The binder covered a surface built from the target's N-terminal loop, the helix that follows it, and loops from much further along the chain. The target was the Microcin J25-processing protein McjB C-terminal domain-containing protein from Bacillaceae, possibly represented here by a single domain.

Target sequence: MIPHFNSKLEFLQYLSNECIHNIEKIQLKHPQEKGIQKAYASTLNYLAKTEEASGGCHLISVMLHILLSEQGIENELVIGEVEDYEANTQFSHSWVEVDGEIFDPAIMHTLDGNVHPPVYNSVKLTLEPPTMEYGVSENKDALDKDAKRLLDMSVTSYLDAIKDYGYHKNFLWDEILKAGIGIIGYSNLSRLRKKYDSHFRVLKTK

Starting binder, a helical minibinder of 81 residues: NRISSSRALTIAHKKFERFMEAGDEASQRNAHLVSVFVFAFMKGLTPDEFEALIGEYASDAESDQRTARELIGVYRAAKAR

In silico complex, binder last:
């Protein structure tokens, strides 16, 4: 059935939903494939429902990192420069790697309104090869101001920093728990804060 | 392939935004033609299948025909295999 979009949000939600359907078409040789699929789809669903998707890659990567880690799935939370060959742009970005493959649900919508299909297992969810290269800088000096600051913050410190913007310190934790229904078992925020206070983004370079 | 899926979807998104901002009857029809593009693109239709499909939705109005031609061009550039 041909969709009828009444807003740009509905346009992006349709893309996200179709990308979620395409996840199943990309086989992983990973024993926890179903858990990876579920964490990634939950993260995409969260991103599709937020009105301010632009510039949120740092939160979205942390969400995916936690949803994977709470299932015992080894992964790396990464920050670095990404080059988009077709837009001829380079920008600071955060993503997740599992077995060295790229999992980047946050690339869909950037600040300038460009639409980039999400990346799952280093494959665009339009089922085409990526046109972006991850980790293209020589060192941290290429990172933008915000990304440099994030490199030195634990995941816990990053999520709790929302209190400095007029929100309760639990706000982002609660959003992750909502996205993680059916993934994260019973837990309290004290345990999560303690665990992820030792988790940091890893800089990826050339 | 002449352009990426990202570029094609960005073009479609920007056209959709402009049509929604204009809001008149022709722009509403043209916004729906963008919906046809996105449906076909994500379902993996061939360029010929897309051209046939969008032809079923575009009215005889000049603005519809112009938008359809532009979208077909973008589609072929992105799916040129």
């Amino acid at each position: 059935m041909i969709p009828h979009f009444n807003s740009k949000l509905e346009f992006l939600q349709y893309l996200s939903n179709e990308c979620i359907h395409n996840i199943e078409k990309i086989q992983l040789k990973h024993p926890q494939e179903k858990g990876i699929q579920k964490a990634y789809a939950s993260t995409l669903n969260y991103l599709a429902k937020t009105e301010e998707a632009s510039g949120g890659c740092h939160l979205i990567s942390v969400m995916l990192h936690i949803l994977l880690s709470e299932q015992g799935i080894e992964n790396e939370l990464v920050i670095g420069e990404v080059e988009d060959y077709e837009a001829n742009t380079q920008f600071s970005h955060s993503w997740v790697e599992v077995d060295g493959e790229i999992f980047d649900p946050a690339i869909m919508h950037t600040l300038d309104g460009n639409v980039h299909p999400p990346v799952y297992n280093s494959v665009k969810l339009t089922l085409e090869p990526p046109t972006m290269e991850y980790g293209v800088s020589e060192n941290k000096d290429a990172l933008d101001k915000d990304a440099k600051r994030l490199l030195d913050m634990s995941v816990t410190s990053y999520l709790d920093a929302i209190k400095d913007y007029g929100y309760h310190k639990n706000f982002l934790w609660d959003e992750i728990l909502k996205a993680g229904i059916g993934i994260i078992g019973y837990s309290n925020l004290s345990r999560l804060r303690k665990k992820y206070d030792s988790h940091f983004r890893v800089l990826k370079t050339k | 392939n002449r352009i990426s899926s990202s570029r094609a979807l960005t073009i479609a998104h920007k056209k959709f935004e402009r049509f929604m901002e204009a809001g008149d009857e022709a722009s509403q029809r043209n916004a729906h033609l963008v919906s046809v593009f996105v449906f076909a693109f994500m379902k993996g239709l061939t360029p010929d299948e897309f051209e046939a499909l969008i032809g079923e939705y575009a009215s005889d109005a000049e603005s519809d025909q112009r938008t359809a031609r532009e979208l077909i061009g973008v589609y072929r550039a992105a799916k040129a295999r």

Every structure and every effect on binding described here came from computation, and none was measured.

In the starting model, binder L9, H13 and F16 on helix 1 and V38 and M42 on helix 2 covered a largely hydrophobic patch around target F5, F11, Y14, L15 and V115. Binder F39 lay against the target's N-terminus, while binder E17 and K43 formed salt bridges with target K8 and E18, respectively. Each variant was made from the running best and compared with it.

A78R lengthened a helix 4 alanine that only grazed target E128. The variant scored level with the starting design and was not kept. An arginine might have paired with that glutamate, but it found no lasting partner, and added contacts from binder S35 and F41 brought no evident benefit.

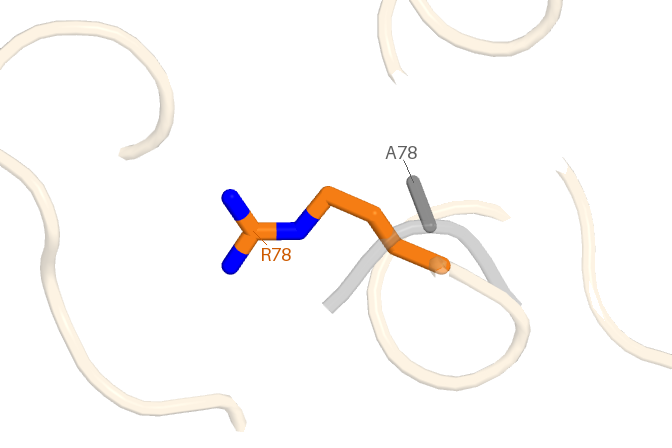
A78R is shown with the old side chain in gray and the new in orange, with no target residue (blue in other close-ups) near enough to be drawn. In every panel, a dashed line is a polar contact in that particular model; the discussion ignores those that don't recur across predictions.

H13L replaced a helix 1 histidine that lay against target F11 and V115 and hydrogen-bonded to the backbone of target G113. The mutation was predicted to stabilize the complex, and this variant became the running best. Leucine gave up the hydrogen bond, kept both hydrophobic neighbors and reached target K8, against which binder E17 stopped packing. A site lined by a phenyl ring, a valine and the aliphatic stem of a lysine probably suited leucine better than a polar imidazole, which is costly to strip of water.

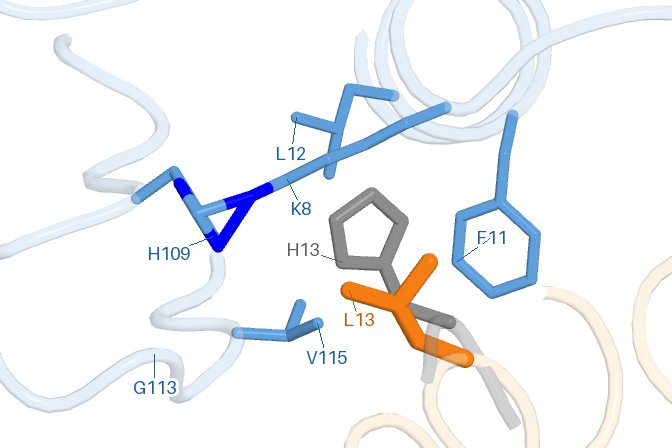
H13L is shown among target K8, F11, L12, H109, G113 and V115.

F39Y added a hydroxyl to the helix 2 ring resting on target M1, I2 and P3. By the model, binding was about as likely as before, so phenylalanine stayed. Tyrosine met the same residues, suggesting that the ring made the contact and the hydroxyl added little.

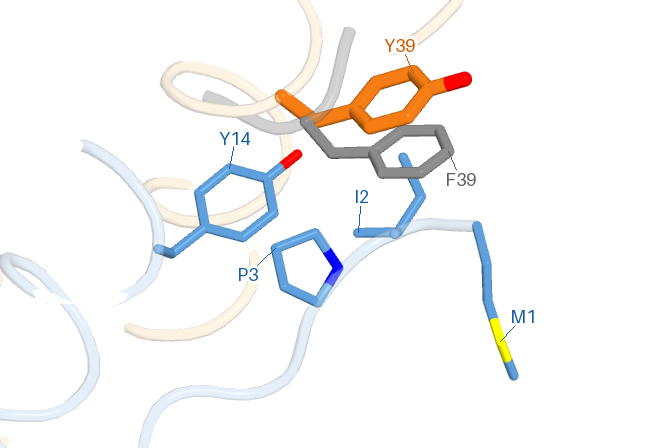
F39Y is shown beside target M1, I2, P3 and Y14.

R81Q removed the positive side chain at the binder's C-terminus, which had no persistent contact with the target. It scored alongside the running best and was set aside. Glutamine did not engage the target either, as one would expect for a position outside the interface.

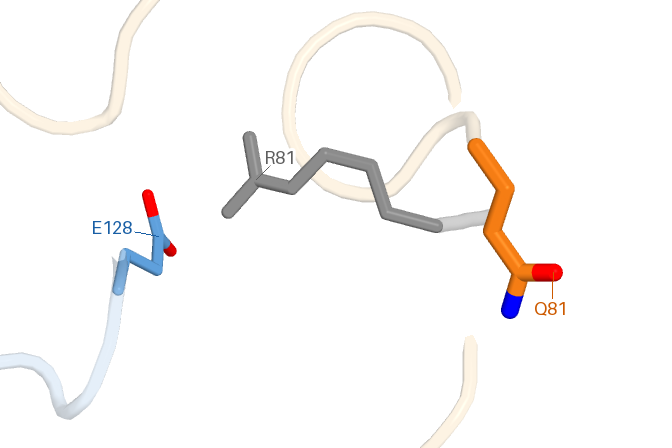
R81Q is shown with target E128.

S4R changed a serine in the binder's N-terminal loop that lay against target E86 and hydrogen-bonded to it through both side chain and backbone. The mutation was expected neither to help nor to hurt, and was not carried forward. The binder did shift, however: R4 met target H116, and binder S6 rearranged its bonding to target V115 and reached P117 and E128, while binder S5 let go of target T126. Gains and losses may have roughly cancelled.

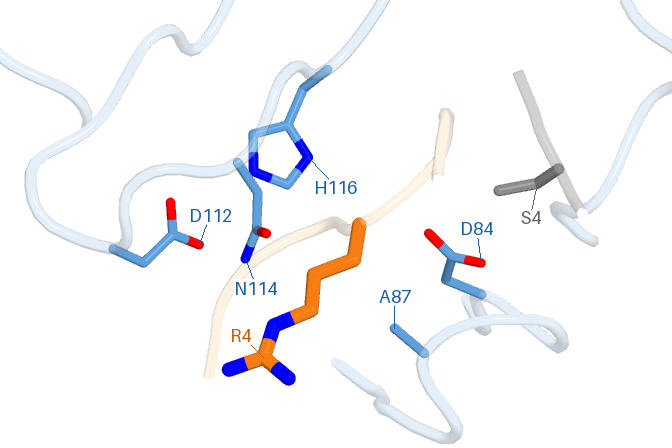
S4R is shown with the old binder superposed on the new pose, near target D84, A87, D112, N114 and H116.

S35A took the hydroxyl off a helix 2 serine sitting against target P3 and F5. Predicted stability was essentially unchanged, and serine remained. Alanine held the same contacts, with binder H32 now settling against target I2, so the hydroxyl appeared dispensable.

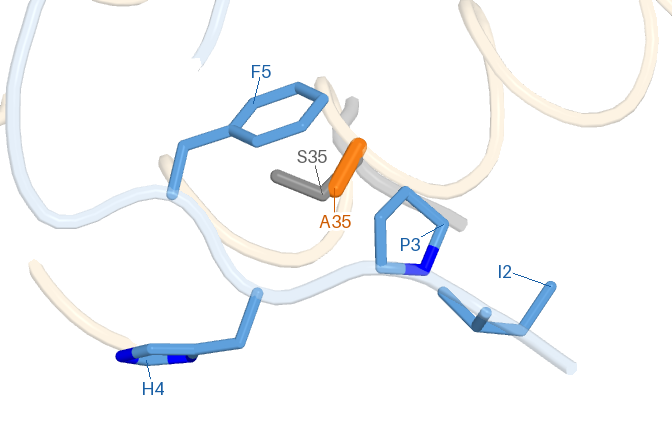
S35A is shown against target I2, P3, H4 and F5.

H32R, a turn earlier on helix 2, replaced a histidine that only brushed target I2, P3 and H4. The variant scored about the same as the running best and was not adopted. Arginine leaned on target I2 and hydrogen-bonded to the backbone of P3, which perhaps only repaid the cost of ordering a long, flexible side chain.

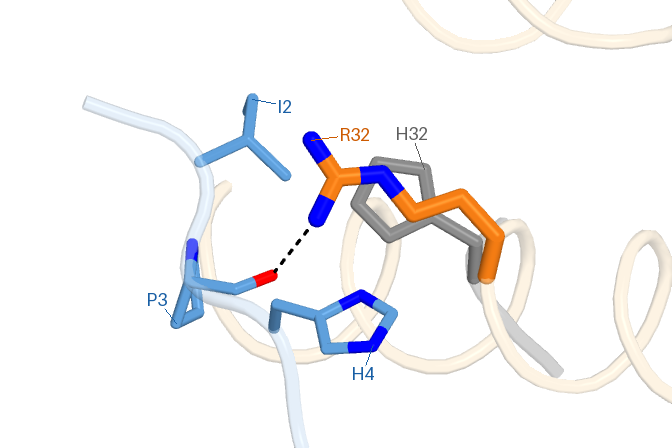
H32R is shown alongside target I2, P3 and H4.

V38D put a carboxylate in place of a helix 2 valine nestled among target F5, F11 and Y14. By the model, this variant was about as likely to bind as the running best, and valine was retained. Aspartate kept those neighbors and added target L15, while binder V34 reached target F11 and binder S35 bonded to the backbone of target P3. Burying a charge among hydrophobic groups is normally expensive, and the contacts did not really explain the tolerance.

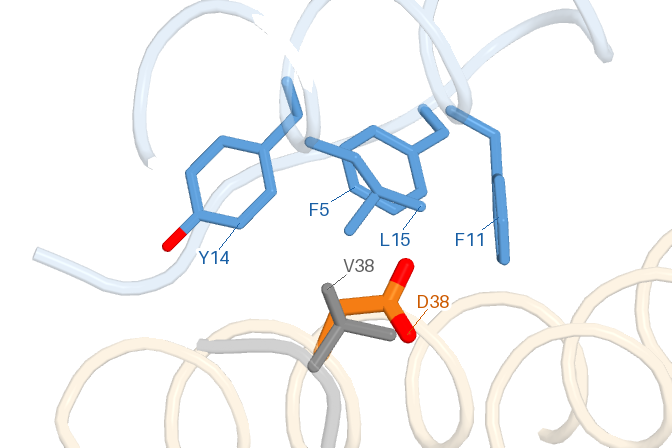
V38D is shown among target F5, F11, Y14 and L15.

K43R exchanged the helix 2 lysine that paired with target E18 for another basic residue. The prediction hardly moved, and lysine stayed. Arginine formed the same salt bridge, so the charge seemed to matter more than the shape of the group carrying it.

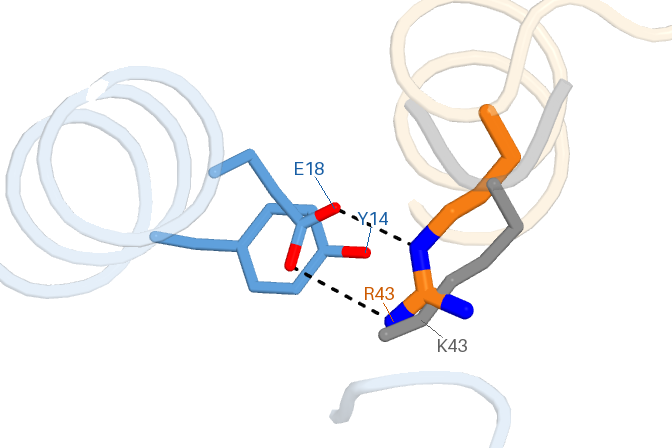
K43R is shown with target Y14 and E18.

S6D, near the start of helix 1, replaced a serine that hydrogen-bonded to the backbone of target V115. The variant scored above the running best and took its place, now carrying H13L/S6D. Aspartate hydrogen-bonded to target H116, lay against P117 and K124, and formed a salt bridge with that lysine. These interactions apparently outweighed both the lost backbone bond and the nearby negative charge of target E128.

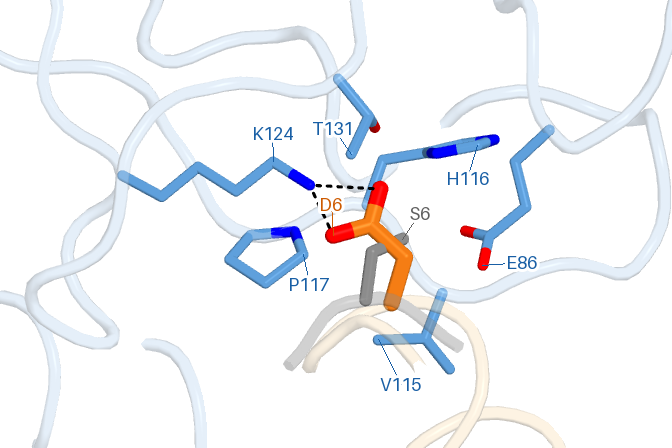
S6D is shown with target E86, V115, H116, P117, K124 and T131.

V34N placed an amide on helix 2 where valine had made only glancing contact with target F11. It was predicted to destabilize the complex and was dropped. Asparagine was just as marginal a contact, but binder A12, S35 and V38 lost their packing against target F11, P3 and F5, respectively. The valine may have helped position the binder's helices, a job for which polar asparagine, a poor helix former, is ill suited.

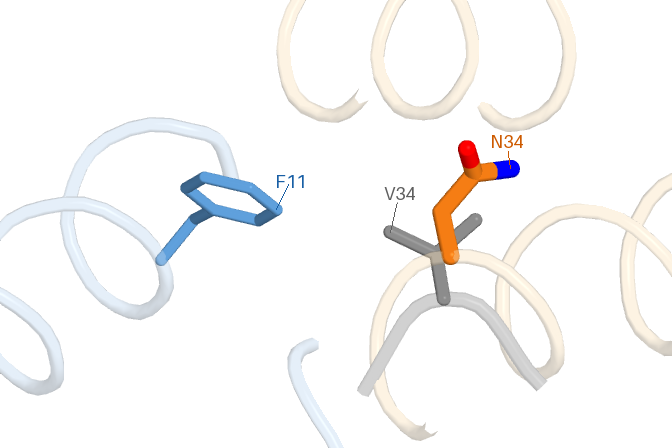
V34N is shown near target F11.

K43M substituted an uncharged side chain of similar length for the lysine bridging to target E18. By the model, the variant was less likely to bind, so lysine was kept. Methionine made no sustained contact with the target, and the distant hydrogen bond from binder D6 to target H116 also disappeared. Read alongside the neutral K43R result, this pointed to positive charge as the useful feature here.

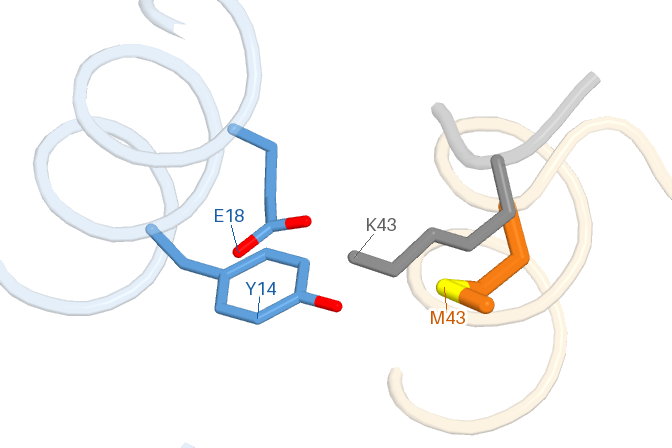
K43M is shown with target Y14 and E18.

H32F put a phenyl ring in place of the histidine, which in the running best now rested on target I2. The variant scored below the running best and was discarded. Phenylalanine touched both target I2 and H4, but binder S35 lost contact with target P3. Since arginine had been tolerated, albeit before S6D, size alone was an unlikely cause; a rigid, wholly nonpolar ring may have fitted this edge less well.

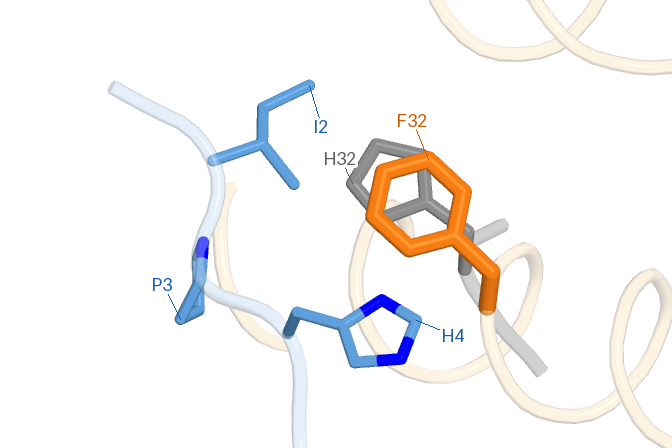
H32F is shown alongside target I2, P3 and H4.

S5Y enlarged a helix 1 serine that sat against target T126 and hydrogen-bonded to both T126 and E128. The mutation was expected to hurt, and serine stayed. Tyrosine lay against both residues and kept a backbone hydrogen bond to E128, but the side-chain bonds were gone, as was the bond from binder D6 to target H116. Its hydroxyl probably sat too far from the backbone to stand in for serine's.

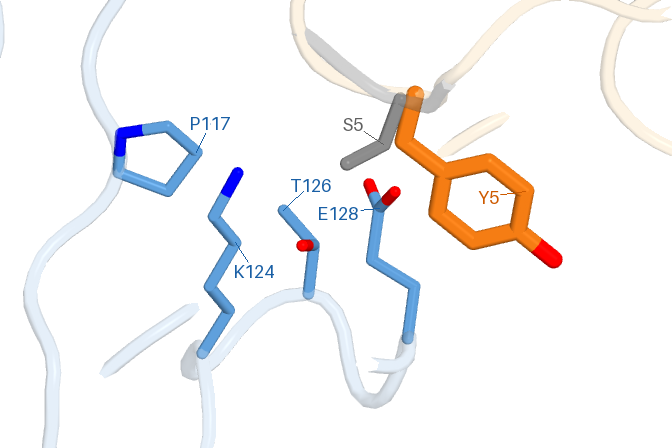
S5Y is shown with target P117, K124, T126 and E128.

M42N shortened a helix 2 side chain that spanned target L15, E18 and T126. This was predicted to destabilize the complex, and methionine was retained. Asparagine reached only E18, while binder S5 lost its hold on target T126 and binder D6 its bond to target H116. Methionine's long nonpolar chain likely filled the space between the target's helix and its T126 loop in a way a short amide could not.

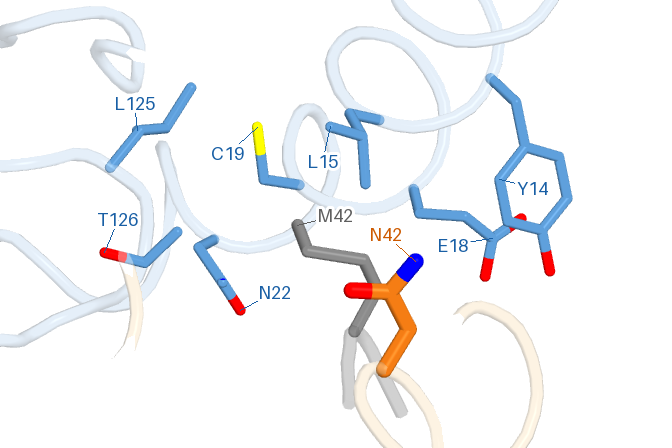
M42N is shown among target Y14, L15, E18, C19, N22, L125 and T126.

The best design overall was H13L/S6D, which scored far above the starting design and had a confidently predicted interface.

Final sequence: NRISSDRALTIALKKFERFMEAGDEASQRNAHLVSVFVFAFMKGLTPDEFEALIGEYASDAESDQRTARELIGVYRAAKAR

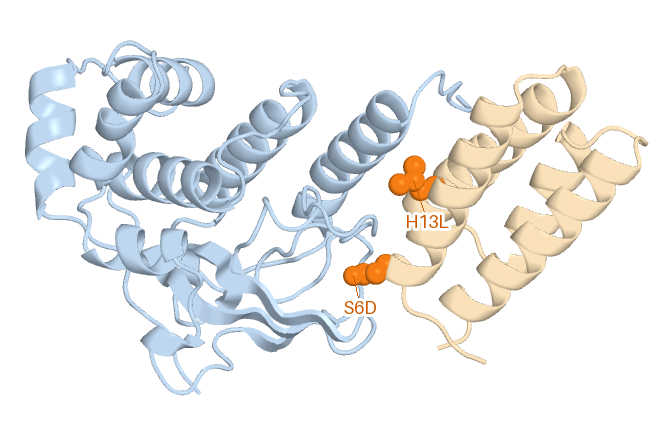
The final complex is shown with the target in pale blue, the binder in pale orange, and binder D6 and L13 as orange spheres.

Against this target, the predictions favored a nonpolar center, with binder L9, A12, L13, F16, V38 and M42 covering target F5, F11, Y14, L15 and V115. Leucine was preferred to histidine at binder position 13, and methionine to asparagine at 42. Beside the target's N-terminus, either phenylalanine or tyrosine served at binder position 39, and either serine or alanine at 35. At the rim, the predictions favored matched polar groups on the binder: serine at 5 for target T126 and E128, aspartate at 6 for target H116 and K124, and lysine or arginine at 43 for target E18. The bonds from binder T10 and E17 to target V115 and K8 persisted but were never tested by mutation.

The binder substitutions to avoid, by the model, were tyrosine at 5, phenylalanine at 32, asparagine at 34 or 42, and loss of the positive charge at 43. The changes tried at 4, 78 and 81 offered no predicted gain, and the unexplained tolerance of aspartate at 38 was thin support for putting charge in the hydrophobic center.